The target is a bacterial regulatory protein of the TetR family, or possibly one domain of it, and the binder is a 63-residue minibinder.

Target sequence: MKLSREDWCQAGLVALAEKGPEALKIDRLCERLAVTKGSFYHYFKHREAYVDELLAFWHTNYTQNLVEGLSPQDPVKQRIAQLSAAVAEADHRTEVALRSWALSEPRVAEAVAVVDSERLDYIAALLTELGYNPVDTHLLAKLLYAQTLGCQQLGKRLSIEEWKAIDSWFMRWLSHE

Starting binder sequence: SEEEEDAGYPEDTRELLRIYRRMMRRGFERAERSENGDDNDDLYFELAGLFFFGLFLFLIIKK

This is the structural model for those sequences.
């Protein structure tokens, strides 16, 4: 079967998550996909064009499609549960890899900043529907988002026993007035 | 019991708590099985995503 633009982008995100941005060199991608450089140049003028399409693919599939799938006609608490399930199922390795790469590549940093802004706006909109005032919604959205990014970064540096202990503390805090 | 602990909340909030508890239980069960030889990285990231839900629940309940 011939590879689509989307196949190249999906393979690129997987390669990035596994091995970092070095894996996105044209010859490395072609080796990974078992195709020739001619196959790459059929779709992409050069590596920078591929990176731009890769970042747009990530933006579409990891943010825009998710948000568009959450119907504004559904109750806000239902949409919060749906969003939370999607976040739990997300490929966080891709997220960590893109943020790491953004430290040294300005076009990645710009794409990440756009995605962050869109995600924060959506979280803030959910908080507004819950009745928080506008000043609080932006601050709370940043706290929710920052906590998630921090937990992604910690990963295996917390043991499963430590994660269970944190959940236990959290559940006790929820049940206390 | 969980029903008794939640009895003072509105029904939509009680439903969220039931969903959260079910998701966390399954997440921890998968994490324990993965510790025995499976891919641990994705499962720890799953638990991190589930704490996002817990914080949203905190904001709903403590508002």
């Amino acid at each position: 079967m011939k590879l689509s633009r989307e196949d190249w982008c999906q393979a690129g995100l997987v390669a990035l998550a596994e091995k970092g941005p070095e894996a996105l060199k044209i010859d490395r991608l072609c080796e990974r996909l078992a195709v020739t450089k001619g196959s790459f140049y059929h779709y992409f003028k050069h590596r920078e064009a591929y990176v731009d399409e890769l970042l747009a693919f990530w933006h579409t599939n990891y943010t825009q499609n998710l948000v568009e799938g959450l119907s504004p006609q559904d109750p806000v608490k239902q949409r919060i549960a749906q969003l939370s399930a999607a976040v739990a199922e997300a490929d966080h390795r891709t997220e960590v890899a893109l943020r790491s790469w953004a430290l040294s590549e300005p076009r990645v940093a710009e794409a990440v900043a756009v995605v962050d802004s869109e995600r924060l706006d959506y979280i803030a909109a959910l908080l507004t529907e819950l009745g928080y005032n506008p000043v609080d919604t932006h601050l709370l959205a940043k706290l929710l988002y920052a906590q998630t990014l921090g937990c992604q970064q910690l990963g295996k540096r917390l043991s499963i026993e430590e994660w269970k202990a944190i959940d236990s503390w959290f559940m006790r805090w929820l049940s206390h007035e | 019991s969980e029903e008794e602990e939640d009895a003072g909340y509105p029904e939509d909030t009680r439903e969220l708590l039931r969903i959260y508890r079910r998701m966390m239980r399954r997440g921890f069960e998968r994490a324990e099985r993965s510790e025995n030889g499976d891919d641990n990285d994705d499962l720890y990231f799953e638990l991190a995503g589930l704490f996002f839900f817990g914080l949203f629940l905190f904001l709903i309940i403590k508002k």

The site is mostly helical, with nonpolar residues such as I80, L144, W163 and F170 alongside charged ones such as K77, R93 and K156. The binder meets it mainly through its second and third helices. Residues numbered up to 63 below are the binder's, and all higher numbers are the target's. Every structure and outcome here is a model's prediction, unverified by measurement.

## Design 1

T13→E, G49→F and F56→V likely make the binder far looser than the current lead, the starting design. The model cannot place it reliably. Valine may be too short for the hydrophobic pocket that F56 fills between target I80, I123, L126, L127, L130 and L144. Phenylalanine may also crowd target S84, V87 and A88, which G49 only grazes.

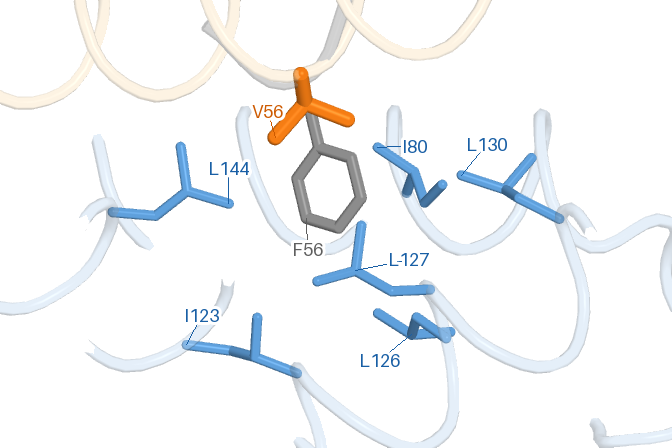
F56→V among target I80, I123, L126, L127, L130 and L144, with the old side chain gray, the new one orange and target residues blue. Each close-up shows one of several predicted models, with close polar atoms joined by dashes; a bond that most other predictions lack is treated as absent in the text.

## Design 2

Once T13→D, M23→R and F45→Y are made, the binder is predicted to hold the target about as before. D13 turns a hydrogen bond with target K77 into a salt bridge. R23 stays against A85 and bonds to the backbone of A81, while Y45 adds Q152 to its contacts with H92 and R93. These polar gains may only repay the cost of shedding water, and the lead stands.

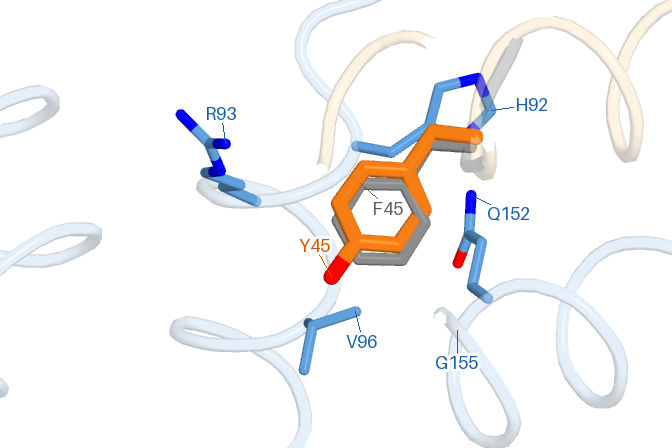
F45→Y beside target H92, R93, V96, Q152 and G155.

## Design 3

With E46→R and I61→E, the modelled complex seems more loosely bound. R46 forms a salt bridge with target E89, but E61 sets a charge against nonpolar L174, where isoleucine is the more natural partner. Binder K62 also loses its bond to the backbone of H176. The costs at this end of the helix may outweigh the new bridge.

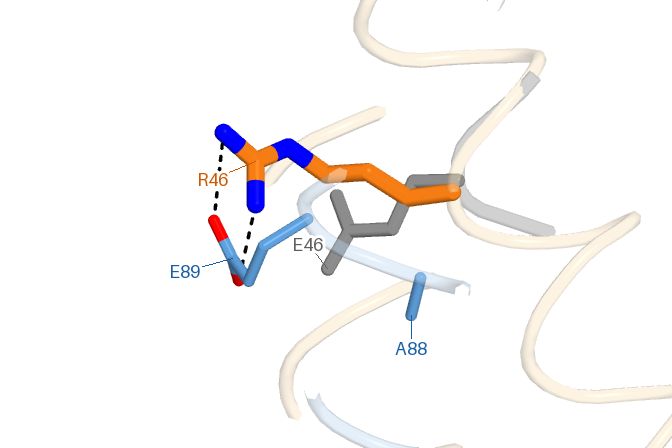
E46→R near target A88 and E89.

## Design 4

Relative to the current lead, F45→Y, F51→M and F56→L leave the predicted association about unchanged. Y45 again reaches target Q152, and flexible M51 keeps W163 and I166 while adding Q147 and F170. L56 retains only I80 and L144, so the pocket appears to tolerate a smaller hydrophobe in this combination. The edits are not kept.

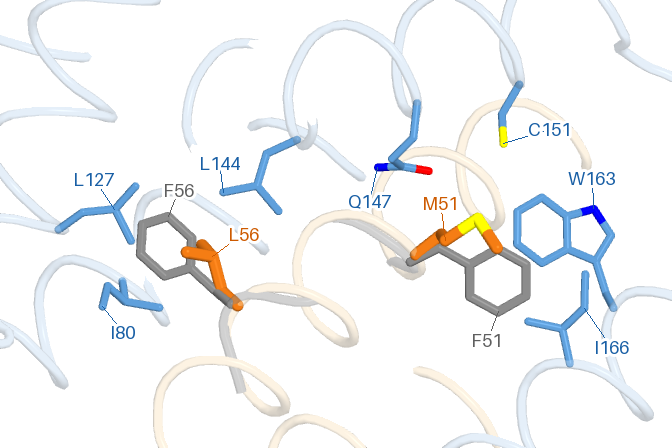
F56→L and F51→M among target I80, L127, L144, Q147, C151, W163 and I166.

## Design 5

Versus the current lead, F45→M, E46→L and L59→M are predicted to bind far worse. The pose shifts, and neither M45 nor L46 holds a lasting contact. M59 keeps its backbone hydrogen bond to target Y132 but stops packing against it. Losing the flat ring that lies on H92 and R93 is a plausible cause, though it is not isolated.

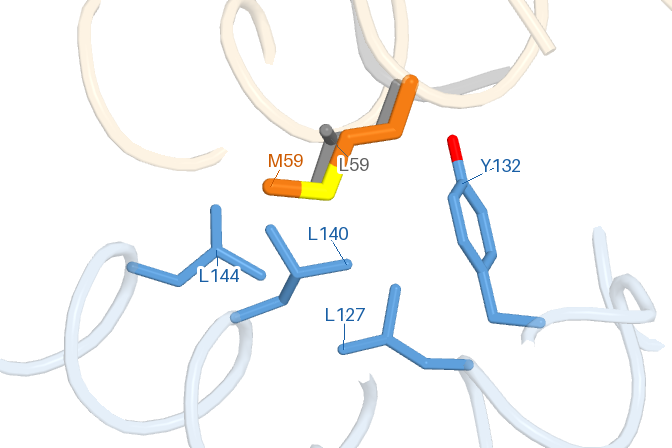
L59→M beside target L127, Y132, L140 and L144.

## Design 6

K62→N and K63→F likely give a looser binder than the current lead. K62 bonds to the backbone of target W173 and H176 and leans on L174, whereas the shorter asparagine finds no stable partner. F63 keeps Y132 but leaves L130 and G131. Lysine's long, flexible chain may suit both positions.

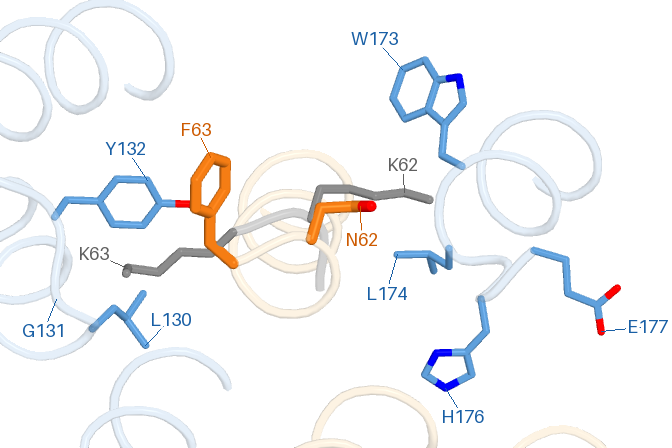
K63→F and K62→N near target L130, G131, Y132, W173, L174, H176 and E177.

## Design 7

Once L47→G and K63→A are in place, the binder is expected to hold the target more loosely. G47 all but loses the contact that leucine makes with target W163, and A63 touches only Y132. Both edits remove packing surface, and glycine may also destabilize the helix.

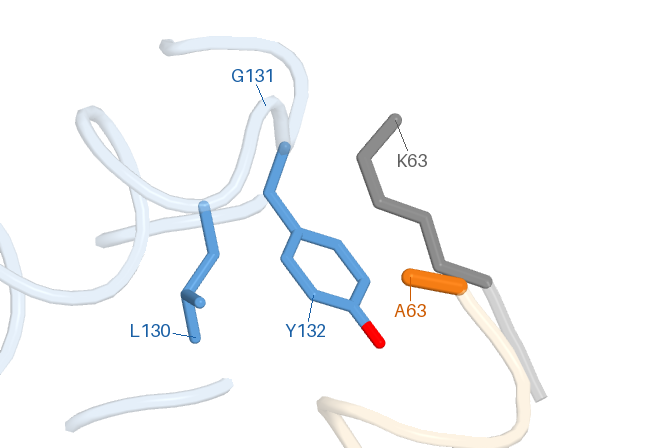
K63→A beside target L130, G131 and Y132.

## Design 8

With E35→M and K63→W, the predicted complex seems far more loosely bound. M35 rests on target I160, as glutamate does. W63 keeps Y132 but trades L130 and G131 for L140, while binder F56 loses L130, F58 loses L174 and L59 stops packing on Y132. The bulky ring may unseat the end of the helix.

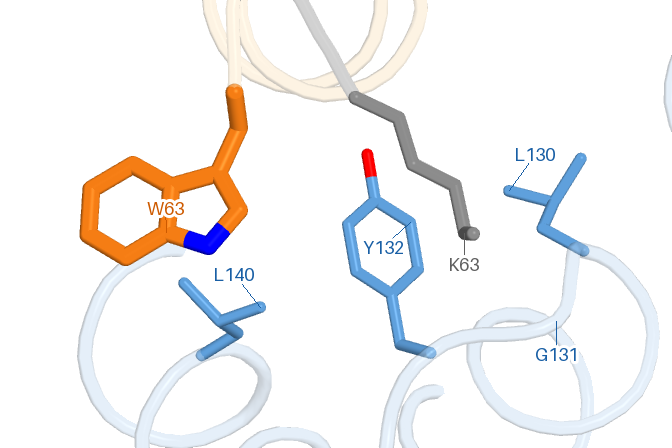
K63→W among target L130, G131, Y132 and L140.

## Design 9

Relative to the current lead, F45→Y, G54→L and L55→G strengthen the predicted association, and all three carry forward. L54 covers target F170, which glycine scarcely reaches, while G55 gives up most of the packing against L144 and Q147. Binder F51 gains a backbone hydrogen bond to Q147, F52 reaches T148 and L59 reaches L127, suggesting that the helix settles differently. Y45 adds Q152, but it also does so in two neutral designs, so the exchange of bulk between 54 and 55 is the likelier source of the gain.

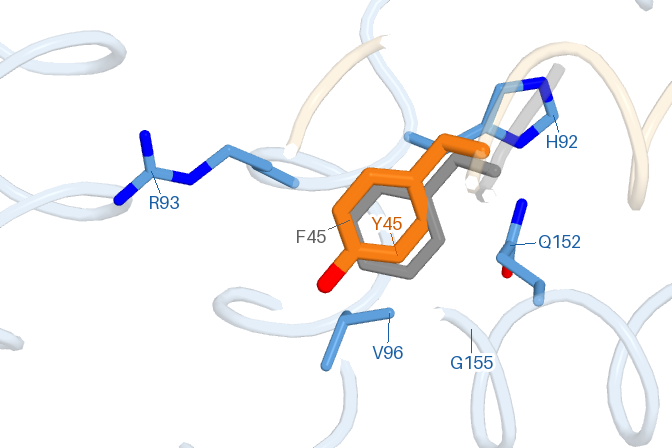
F45→Y with target H92, R93, V96, Q152 and G155.

## Design 10

Versus the current lead, D41→Y and F53→E are expected to bind far worse. No dependable pose emerges. Tyrosine cannot replace the salt bridge from D41 to target K156, and glutamate brings a charge to where F53 lies against A81 and S84. Either could be responsible.

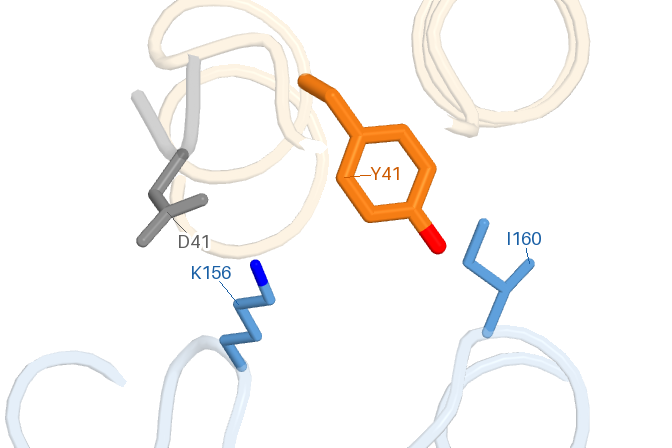
D41→Y laid onto the earlier design's pose, near target K156 and I160.

## Design 11

A31→I and D41→E likely make the binder tighter than the current lead, and both carry forward. I31 offers target I160 a larger hydrophobic partner. The longer E41 moves its salt bridge from K156 to R93, while binder N40 and the backbone of G37 take up hydrogen bonds to K156. Engaging both basic residues this way may explain the gain, though the two edits are not separated.

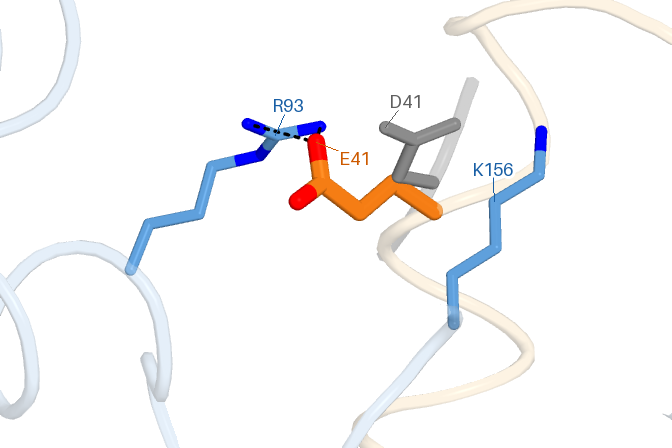
D41→E with target R93 and K156.

## Design 12

Once E41→P and L54→E are introduced, the binder is predicted to hold the target more loosely. P41 touches target K156 but forfeits the R93 salt bridge, and the bonds from G37 and N40 disappear. E54 still lies on F170 but brings its negative charge close to D167. Lost attraction and new repulsion probably both count.

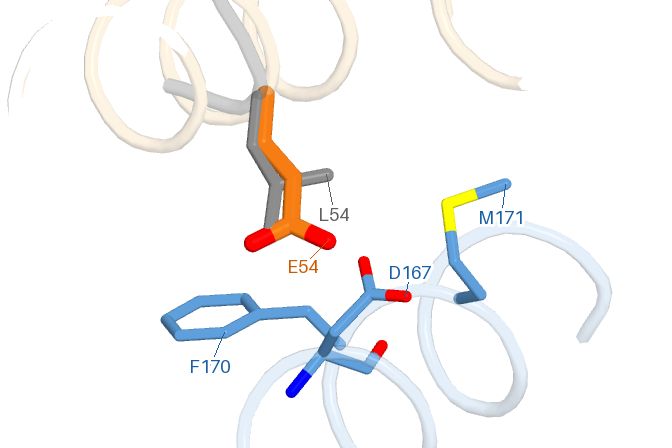
E41→P's companion edit, L54→E, near target D167, F170 and M171.

## Design 13

With Y44→D, F52→R and L54→I, the modelled complex seems far more loosely bound. Its arrangement is too uncertain to read. In the lead, Y44 covers target G155, K156, I160 and W163, and F52 sits among L83, S84, V87, I123, L144 and T148. Charging these two packed positions is likely more disruptive than exchanging leucine for isoleucine.

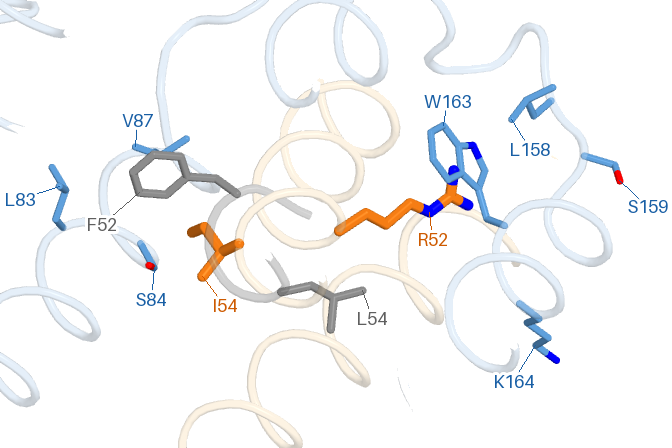
F52→R and L54→I laid onto the earlier design's pose, with target L83, S84, V87, L158, S159, W163 and K164.

## Design 14

Relative to the current lead, F51→M and F56→L make little difference to the predicted association. M51 keeps the backbone bond to target Q147 and the packing on C151 and W163, but loses I166 and D167. L56 again holds only I80 and L144. As in design 4, these hydrophobic replacements seem tolerated, and they are not kept.

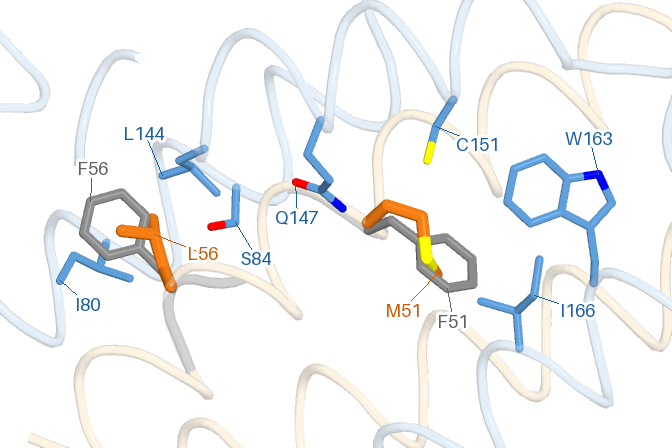
F56→L and F51→M among target I80, S84, L144, Q147, C151, W163 and I166.

## Design 15

Versus the current lead, G37→E, Y44→E and F52→H are predicted to bind far worse. Neither glutamate keeps a steady hold on the target, and N40 loses its bond to K156. H52 hydrogen-bonds to T148 and touches I123 but leaves L83, S84, V87 and L144. A polar bond seems poor compensation for the packing lost at 44 and 52.

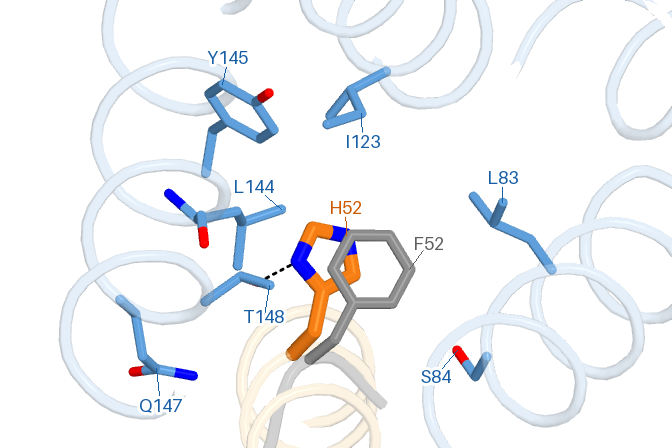
F52→H among target L83, S84, I123, L144, Y145, Q147 and T148.

## Design 16

D12→I and T13→D likely leave the binder looser than the current lead. I12 still touches target K77, but the salt bridge passes to D13. Since D13 also appears in a neutral design, losing the acid at 12 is the stronger suspect, and a bridge from the next position may not be equivalent.

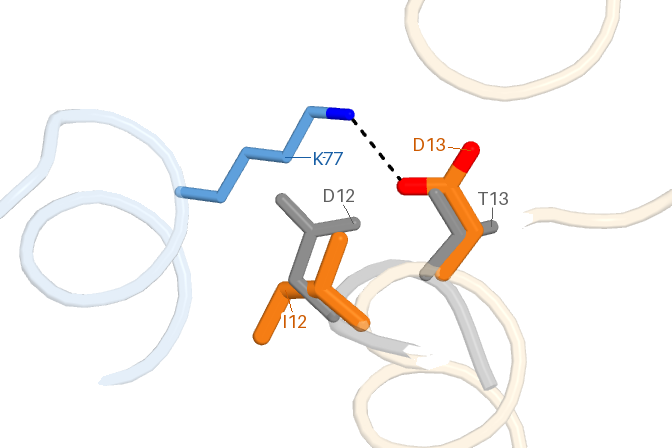
D12→I and T13→D beside target K77.

## Design 17

Once I31→M and F58→M are made, the binder is expected to hold the target more loosely. M31 stays on target I160, and M58 adds F170 to W173 and L174, so their own contacts do not explain the drop. It may arise nearby, where binder F28 and E32 lose I160 and G37 loses its bond to K156.

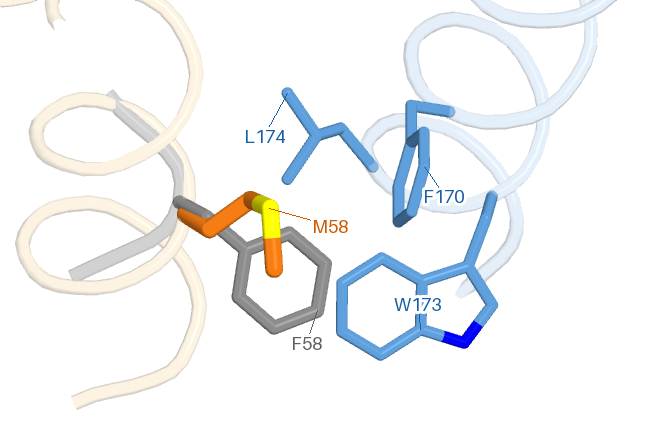
F58→M beside target F170, W173 and L174.

## Design 18

With Y44→Q, F56→W and L59→G, the predicted complex seems far more loosely bound. The model settles on no reliable placement. Glutamine removes the ring over target I160 and W163, tryptophan may overfill the pocket at 56, and glycine strips the side chain that meets L127, Y132 and L140. Their effects cannot be told apart.

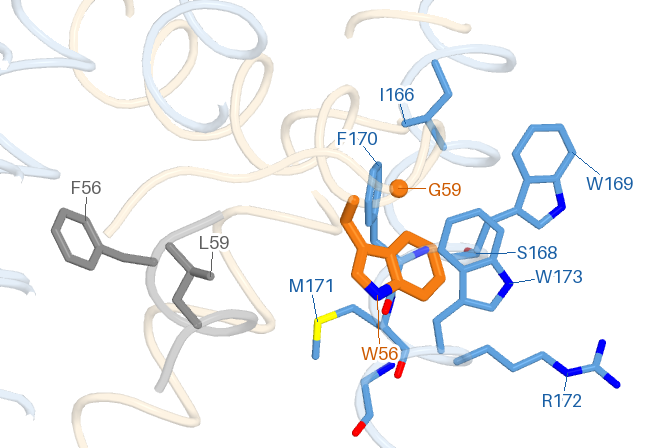
F56→W and L59→G laid onto the earlier design's pose, with target I166, S168, W169, F170, M171, R172, W173 and L174.

## Design 19

Relative to the current lead, L16→F and F28→L greatly weaken the predicted association. F16 keeps target A81 but trades K77 for I80, and L28 keeps I160 and K164 but loses W163. Binder A48 also loses W163. Uncovering that tryptophan may be costly, as may the extra bulk at 16.

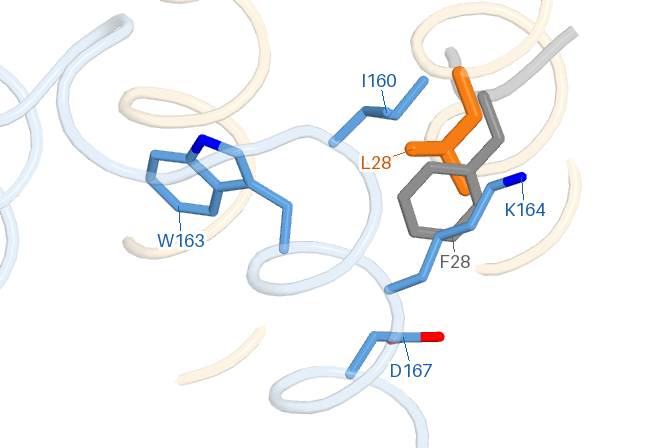
F28→L among target I160, W163, K164 and D167.

## What the predictions favor

The best design overall is design 11, which carries A31→I, D41→E, F45→Y, G54→L and L55→G. It is predicted to bind far better than the start, with a confidently modelled interface.

Final binder sequence: SEEEEDAGYPEDTRELLRIYRRMMRRGFERIERSENGDDNEDLYYELAGLFFFLGFLFLIIKK

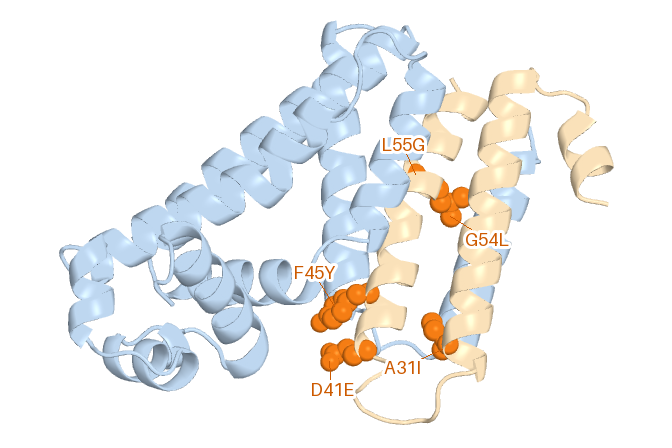
The whole final complex, with the target pale blue, the binder pale orange and side chains that differ from the start as orange spheres.

Because the edits come in groups, preferences at single positions are inferences. The predictions favor a hydrophobic third helix, with phenylalanine at 52 among target L83, V87 and I123, and phenylalanine or leucine at 56 against I80 and L144. Position 51 accepts phenylalanine or methionine. Leucine at 54, covering F170, fares well when paired with glycine at 55. Around target I160 and W163, the favored set is binder F28, I31, Y44 and L47, while an aromatic ring at 45 suits H92 and R93.

At the edges, the predictions favor acids at 12 and 41 for target K77 and R93, with binder G37 and N40 bonding to K156. L59, I61, K62 and K63 hold the helix end between target Y132 and L174.

The changes to avoid are those that recur in or accompany predicted losses: polar or charged residues at 44, 52, 53 or 61, an acid at 54 beside target D167, valine or tryptophan at 56, and replacement of the terminal lysines. A new salt bridge or hydrogen bond is not enough to expect tighter binding, especially when it costs nonpolar packing.